Biochemist: Which surface does this minibinder cover on its target, a lipoyl-binding domain-containing protein from Chloroflexota?

Target: MKYLATVNGTTFEVDINEDSHVTVDGERYEIDFRAIGNGPLYSLLIGGNSYEGHIEGTDDGWQVLHKGDLYMVEIEDERSQRLMSLGGAGASTKGDYYLKAPMPGLVVSVPVKEGQEIRQGDILVVLESMKMQNELKSPLDGTILRIQVNPEDTIQQDAVLLVLSPSDDQ

Starting binder: GDEELAERIAALPNKIINYLIDNFDEIAEILSESEEGRKALRILRRGLMIAIERQKKKIAAAMVAVTADEIKASQ

Structural biologist: The binder's third helix lies across target strands rich in aromatic and aliphatic side chains. Its second helix meets the target loop around Asn17, and both reach the target helix containing Leu83. Every structure and binding outcome here is computed, with nothing measured.

Biochemist: Mutations are always in the binder, and their contact partners in the target. What about histidine in place of Lys15 and phenylalanine in place of Val64?

Structural biologist: Lys15 touches Asn17; Val64 meets the target's own Val64, His66 and Tyr71. The predicted effect is strongly negative. The binder sits differently, with His15 disengaged and Phe64 against Val22, Val24, Tyr29 and Ile46. The ring may be too large for valine's site.

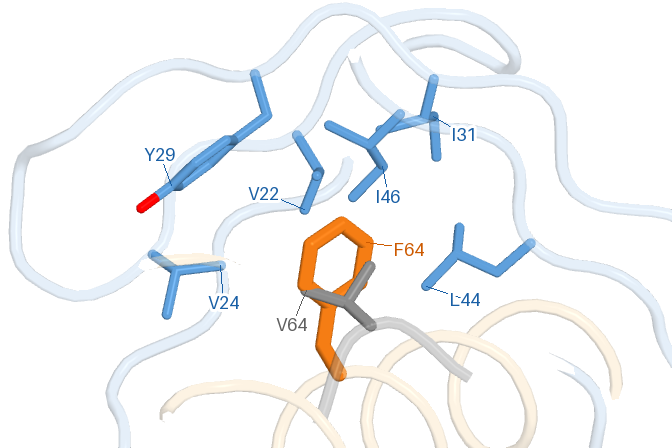
Phenylalanine (orange) in place of Val64 (gray, old binder superimposed), with target Val22, Val24, Tyr29 and Ile46 (blue). In every panel, a dashed line is a polar contact in that particular model; the text counts only contacts that most of the models share.

Biochemist: And arginine in place of Gln55, with lysine in place of Val66?

Structural biologist: Gln55 hydrogen-bonds to Tyr3 and touches Ile16; Val66 touches Tyr29. The predicted effect is positive, making this the parent sequence, which later variants build on. Arg55 keeps glutamine's partners, while Lys66 lies against Phe12 and Val24 and hydrogen-bonds to Tyr29. Lysine's long hydrocarbon stem and polar tip may suit that patch, though neither mutation is isolated.

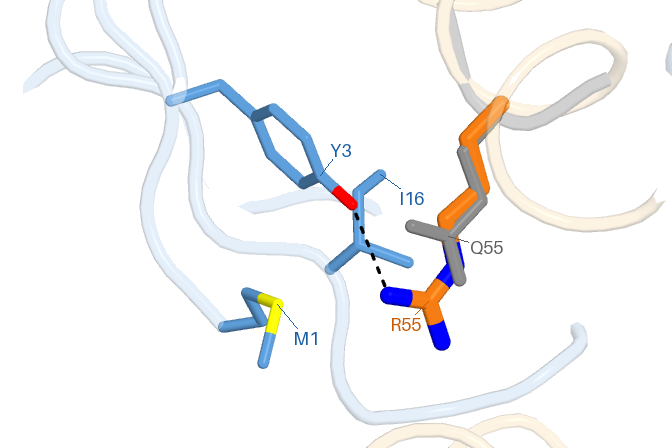
Arginine in place of Gln55, with target Met1, Tyr3 and Ile16.

Biochemist: What of leucine in place of Ile52 and valine in place of Lys66?

Structural biologist: Ile52 rests on Ser80, and Lys66 has the contacts just described. Against the new parent sequence, the predicted effect is negative. Leu52 still meets Ser80. Val66 touches Val24, Tyr29 and Ile46 but gives up Phe12 and the hydrogen bond, a plausible cost.

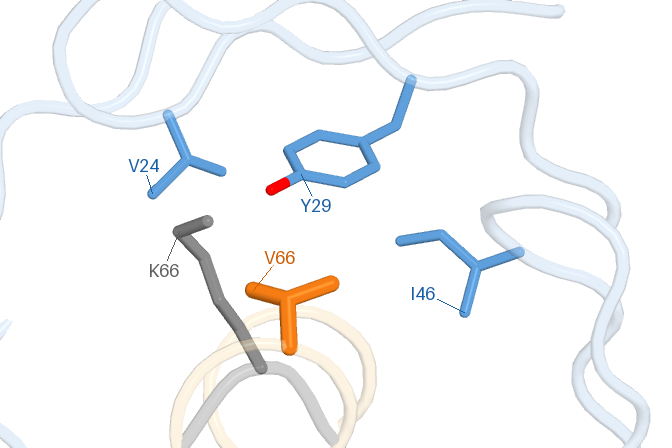
Valine in place of Lys66, binders superimposed, with target Val24, Tyr29 and Ile46.

Biochemist: Isoleucine in place of Asn18, with arginine in place of Lys58?

Structural biologist: Asn18 hydrogen-bonds to Asn17 and the Ile16 backbone; Lys58 lies on Ile31 and Phe33. This has a large negative predicted effect. Arg58 keeps those partners, but Ile18 only touches Met1. Its side chain cannot hydrogen-bond, which probably loosens the hold on the target loop.

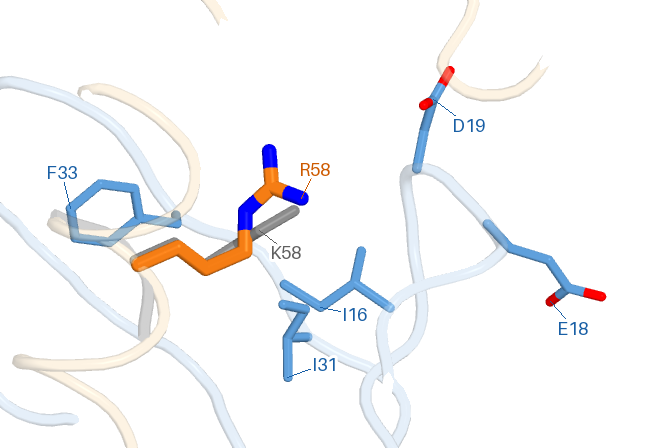
Arginine in place of Lys58, with target Ile16, Ile31 and Phe33.

Biochemist: How about valine in place of Arg55 and asparagine in place of Lys56?

Structural biologist: Arg55 reaches Tyr3 and Ile16, and Lys56 reaches Trp62 and Ile75. The predicted effect is sharply negative. The binder shifts, Val55 has no stable partner, and Asn56 only grazes Tyr3. These side chains may be too short.

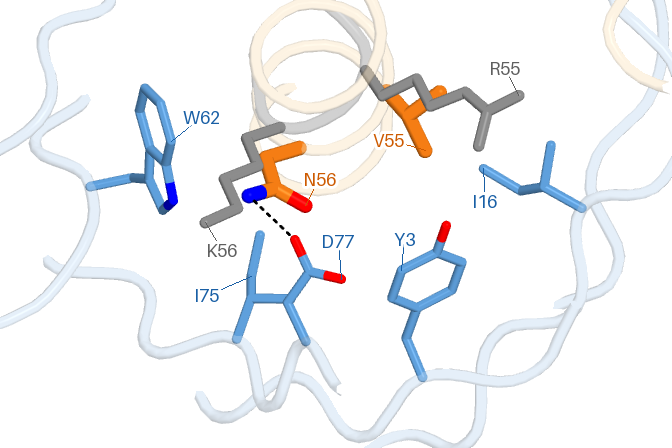
Valine in place of Arg55 and asparagine in place of Lys56, binders superimposed, with target Tyr3, Trp62 and Ile75.

Biochemist: Alanine in place of Met63, and serine in place of Asp69?

Structural biologist: Met63 covers Ala5, Phe12, Val14 and Val24, while Asp69 brushes Tyr51. The predicted effect is roughly neutral, and the parent sequence stays. Both replacements make only glancing contact, so methionine's packing appears dispensable here, for reasons the contacts don't reveal.

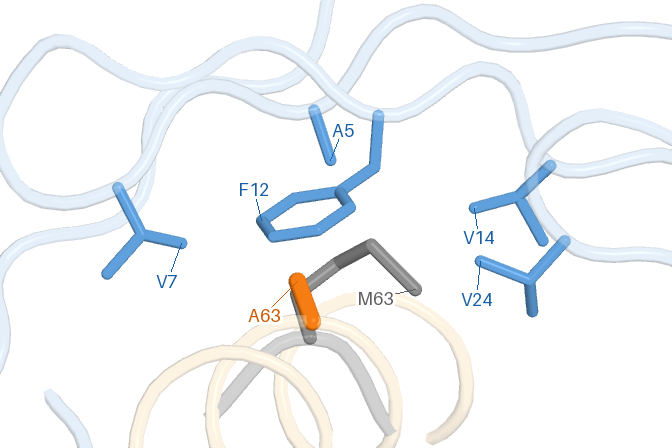
Alanine in place of Met63, with target Ala5, Phe12, Val14 and Val24.

Biochemist: What happens with tyrosine in place of Ala61 and phenylalanine in place of Ala68?

Structural biologist: Ala61 touches Phe33 and Leu44; Ala68 scarcely reaches His66 and Tyr71. The predicted effect is positive, and this becomes the parent sequence. Tyr61 adds packing against target Tyr51, Ile55, Val64 and His66, and hydrogen-bonds to the backbone of Glu52 and Gly53. Phe68 meets Tyr71, and the binder's tail gains contacts. The rings probably fill space alanine leaves empty, though their contributions can't be separated.

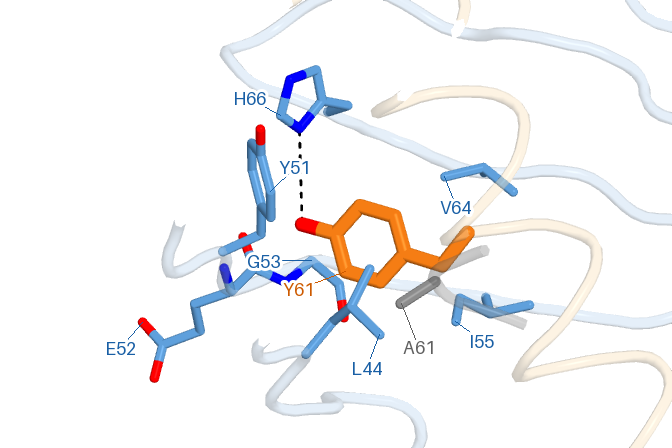
Tyrosine in place of Ala61, with target Leu44, Tyr51, Glu52 and Gly53.

Biochemist: Tyrosine in place of Ile52, with arginine in place of Val64?

Structural biologist: Ile52 meets Ser80, and Val64 sits against target Val64, His66 and Tyr71. Here the predicted effect is strongly negative. No reliable arrangement emerges, so crowding at 52 or a buried charge at 64 remains a guess.

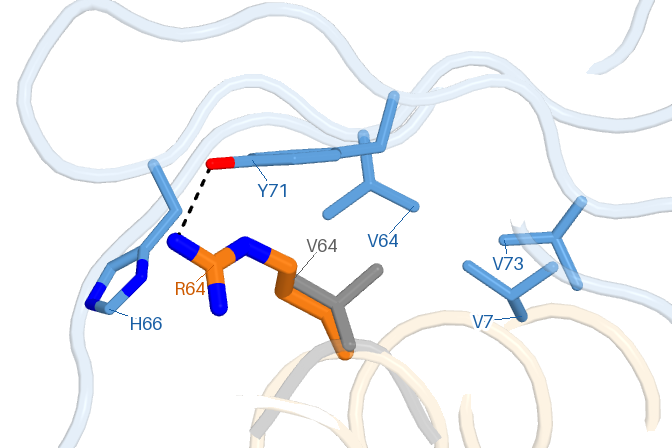
Arginine in place of binder Val64, with target Val64, His66 and Tyr71.

Biochemist: And asparagine in place of Lys15, plus leucine in place of Ala65?

Structural biologist: Lys15 touches Asn17, and Ala65 touches Tyr51. The pair has a negative predicted effect. Asn15 hardly reaches Asn17, while Leu65 adds His66. Binder Tyr61 loses Phe33, so the extra bulk may disturb nearby packing.

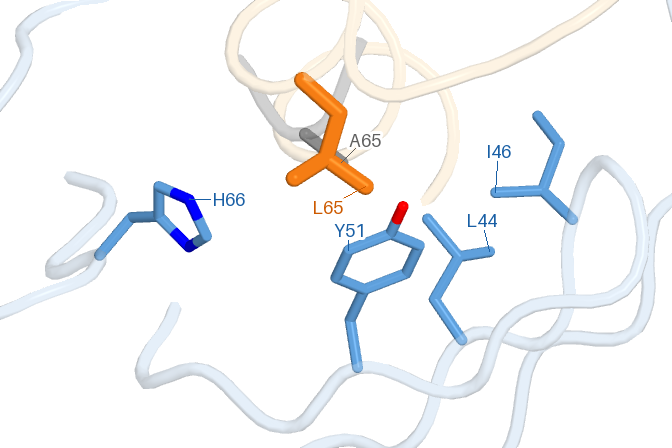
Leucine in place of Ala65, with target Tyr51 and His66.

Biochemist: What about glycine in place of Asn18 and phenylalanine in place of Arg54?

Structural biologist: Asn18 bonds to Ile16 and Asn17; Arg54 skims Phe33. The predicted effect is negative, and large. Phe54 settles against Phe33, but Gly18 merely grazes Met1, and binder Arg55 loses Tyr3. Glycine removes hydrogen bonds and tends to destabilize helices, and either could matter.

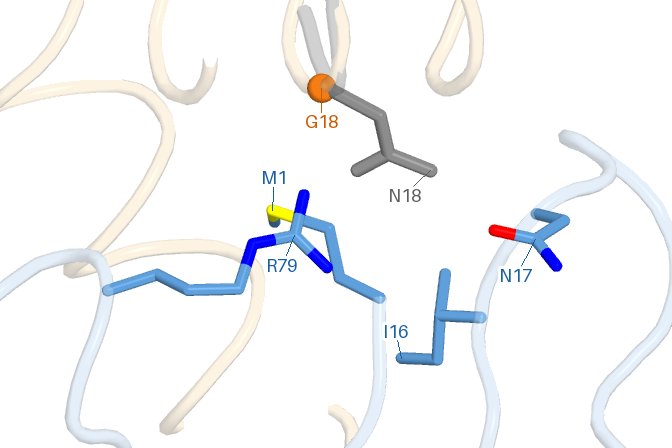
Glycine in place of Asn18, with target Met1, Ile16 and Asn17.

Biochemist: Phenylalanine in place of Ile59, with glutamine in place of Met63?

Structural biologist: Ile59 nestles among Tyr3, Val14, Ile16 and Ile75; Met63 covers Phe12, Val14 and Val24. The predicted effect is heavily negative, and the binder's placement becomes uncertain. Since position 63 tolerates alanine, I suspect crowding at 59, although polar glutamine may also suit its oily surroundings poorly.

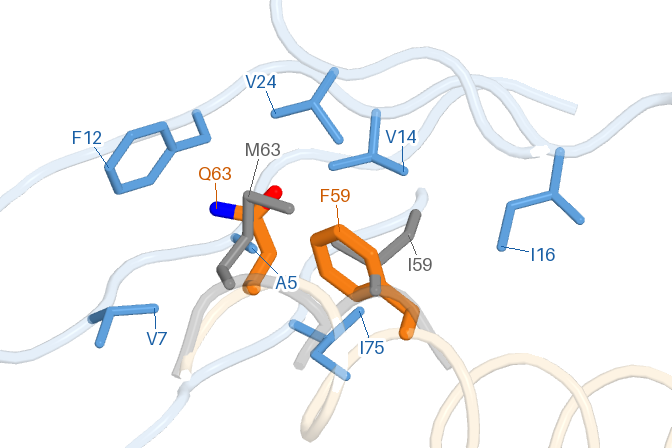
Phenylalanine in place of Ile59 and glutamine in place of Met63, with target Phe12, Val14, Ile16 and Ile75.

Biochemist: How does the variant with glutamine in place of Arg55 and alanine in place of Phe68 fare?

Structural biologist: Arg55 contacts Tyr3 and Ile16, and Phe68 contacts Tyr71. Reverting both has a strongly negative predicted effect. Gln55 keeps arginine's contacts, but Ala68 barely reaches the target and the tail loses contacts. That suggests Phe68 helps seat the tail, without excluding a role for arginine.

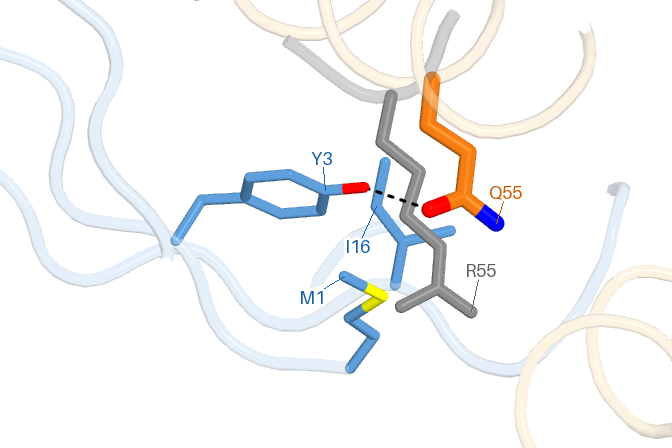
Glutamine in place of Arg55, with target Met1, Tyr3 and Ile16.

Biochemist: Lysine in place of Pro13, and asparagine in place of Ile71?

Structural biologist: Both sit in binder loops, Pro13 brushing Asp19 and Ile71 resting on Tyr29 and Ile46. The predicted effect is very negative. Lys13 still only brushes Asp19, Asn71 finds no lasting partner, and binder Asn14 loses contacts. Removing either proline's rigidity or the tail's hydrophobic anchor could explain it.

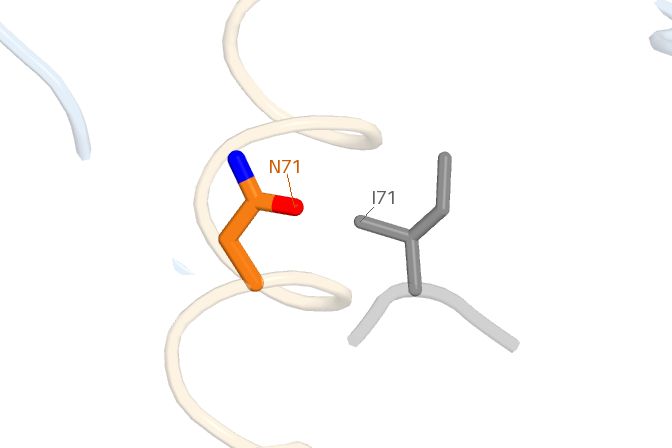
Asparagine in place of Ile71, showing only the superimposed binders.

Biochemist: What of glutamine in place of Asn18 and valine in place of Ile59?

Structural biologist: Asn18 bonds to Ile16 and Asn17, while Ile59 meets Tyr3, Val14, Ile16 and Ile75. Although both mutations are conservative, the predicted effect is strongly negative. There is no dependable arrangement to inspect, but exact side-chain length may matter at either position.

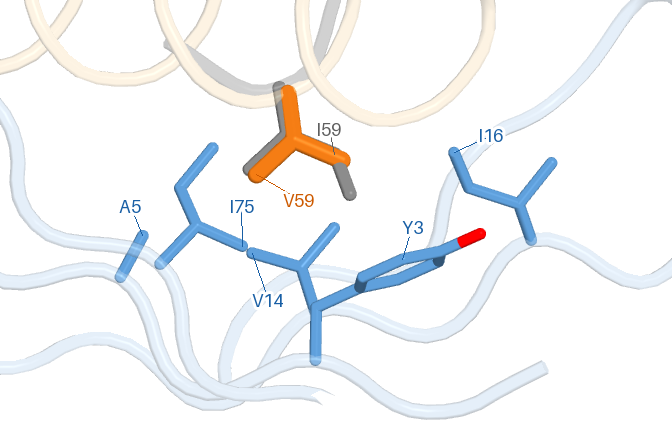
Valine in place of Ile59, with target Tyr3, Val14, Ile16 and Ile75.

Biochemist: Asparagine in place of Lys57, with phenylalanine in place of Lys58?

Structural biologist: Lys57 runs along Phe33, Ile55 and Trp62 and hydrogen-bonds to Tyr42; Lys58 touches Ile31 and Phe33. The predicted effect is negative. Asn57 hydrogen-bonds to Tyr42 and Trp62 but packs only against Phe33, while Phe58 adds Ile16, Val22 and Leu44. Those gains may not repay the loss of Lys57's long stem.

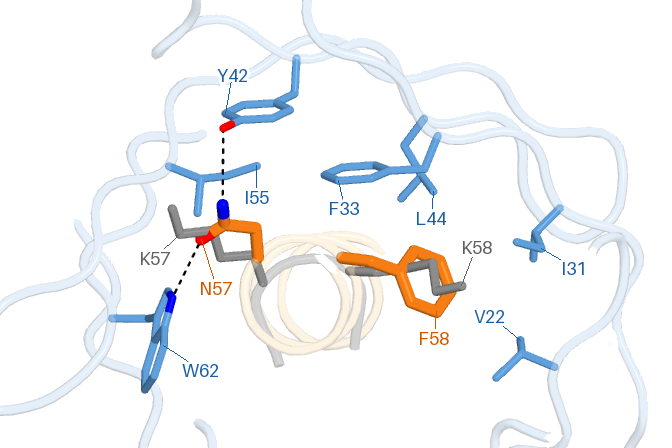
Asparagine in place of Lys57 and phenylalanine in place of Lys58, with target Ile31, Phe33, Tyr42 and Trp62.

Biochemist: How about proline in place of Lys56 and histidine in place of Tyr61?

Structural biologist: Lys56 lies against Trp62, Ile75 and Asp77, while Tyr61 fills the site lined by Phe33, Leu44 and Tyr51 and bonds to the backbone of Glu52 and Gly53. The predicted effect is sharply negative, and the binder cannot be placed with confidence. Proline probably disrupts the third helix, and the shorter histidine may fall short of the backbone that tyrosine's hydroxyl reaches.

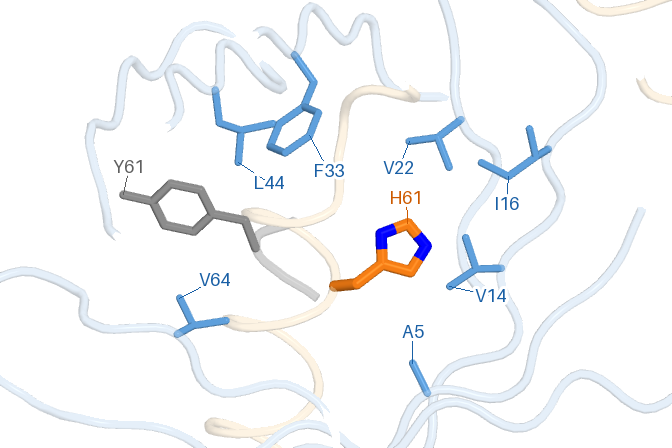
Histidine in place of Tyr61, the variant superimposed on its parent, with target Phe33, Leu44 and Val64.

Biochemist: And valine in place of Thr67, with arginine in place of Ala73?

Structural biologist: Thr67 touches Val7, and Ala73 touches Tyr29. This variant's predicted effect is negative. Val67 adds Phe12, but Arg73 makes no stable contact, and the tail loses backbone hydrogen bonds to target Arg28, Gly47 and Asn49. Arginine may be too bulky to let the tail lie flat.

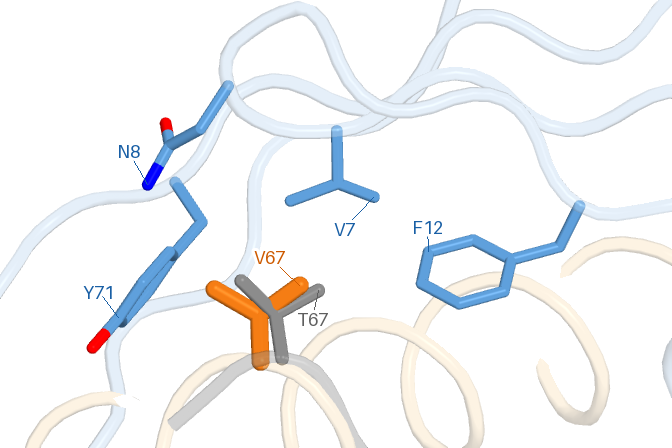
Valine in place of Thr67, binders superimposed, with target Val7 and Phe12.

Biochemist: Which design comes out best overall?

Structural biologist: The one carrying arginine in place of Gln55, tyrosine in place of Ala61, lysine in place of Val66 and phenylalanine in place of Ala68. Relative to the starting binder, their combined predicted effect is strongly positive, and the interface is modelled with confidence.

Final binder: GDEELAERIAALPNKIINYLIDNFDEIAEILSESEEGRKALRILRRGLMIAIERRKKKIAYAMVAKTFDEIKASQ

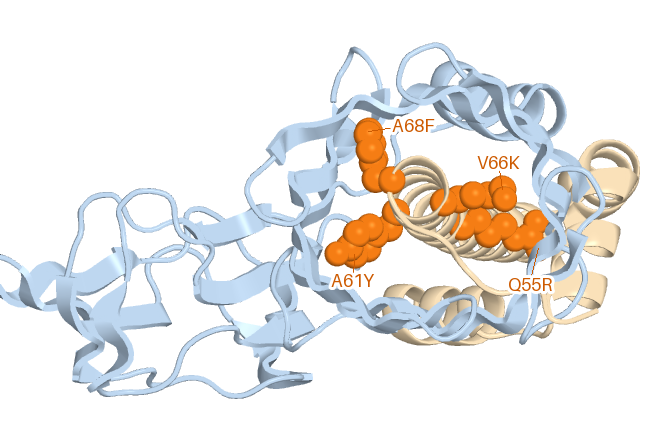
The whole final complex, with the target pale blue, the binder pale orange and the side chains that differ from the start as orange spheres.

Biochemist: So what does this target want from a binder?

Structural biologist: The predictions favor an unbroken helix whose hydrophobic side chains closely fit the target's strands: isoleucine at binder position 59, valine at 64, a tyrosine at 61 that both packs and reaches the target backbone, and phenylalanine at 68. Around them, they favor long side chains with polar tips at 55, 56, 57 and 66, which can lie along aromatic residues. On either side, binder Asn18 hydrogen-bonds to target Ile16 and Asn17, while a hydrophobic Ile71 and a small Ala73 appear to seat the tail on target Tyr29. Position 63 seems more forgiving, at least of alanine.

The predictions disfavor resizing Ile59, adding bulk or charge at 64, replacing Asn18, shortening the side chains from 55 to 57, putting proline in the third helix, or making 71 polar. Because the mutations come in pairs, each of these preferences remains an inference.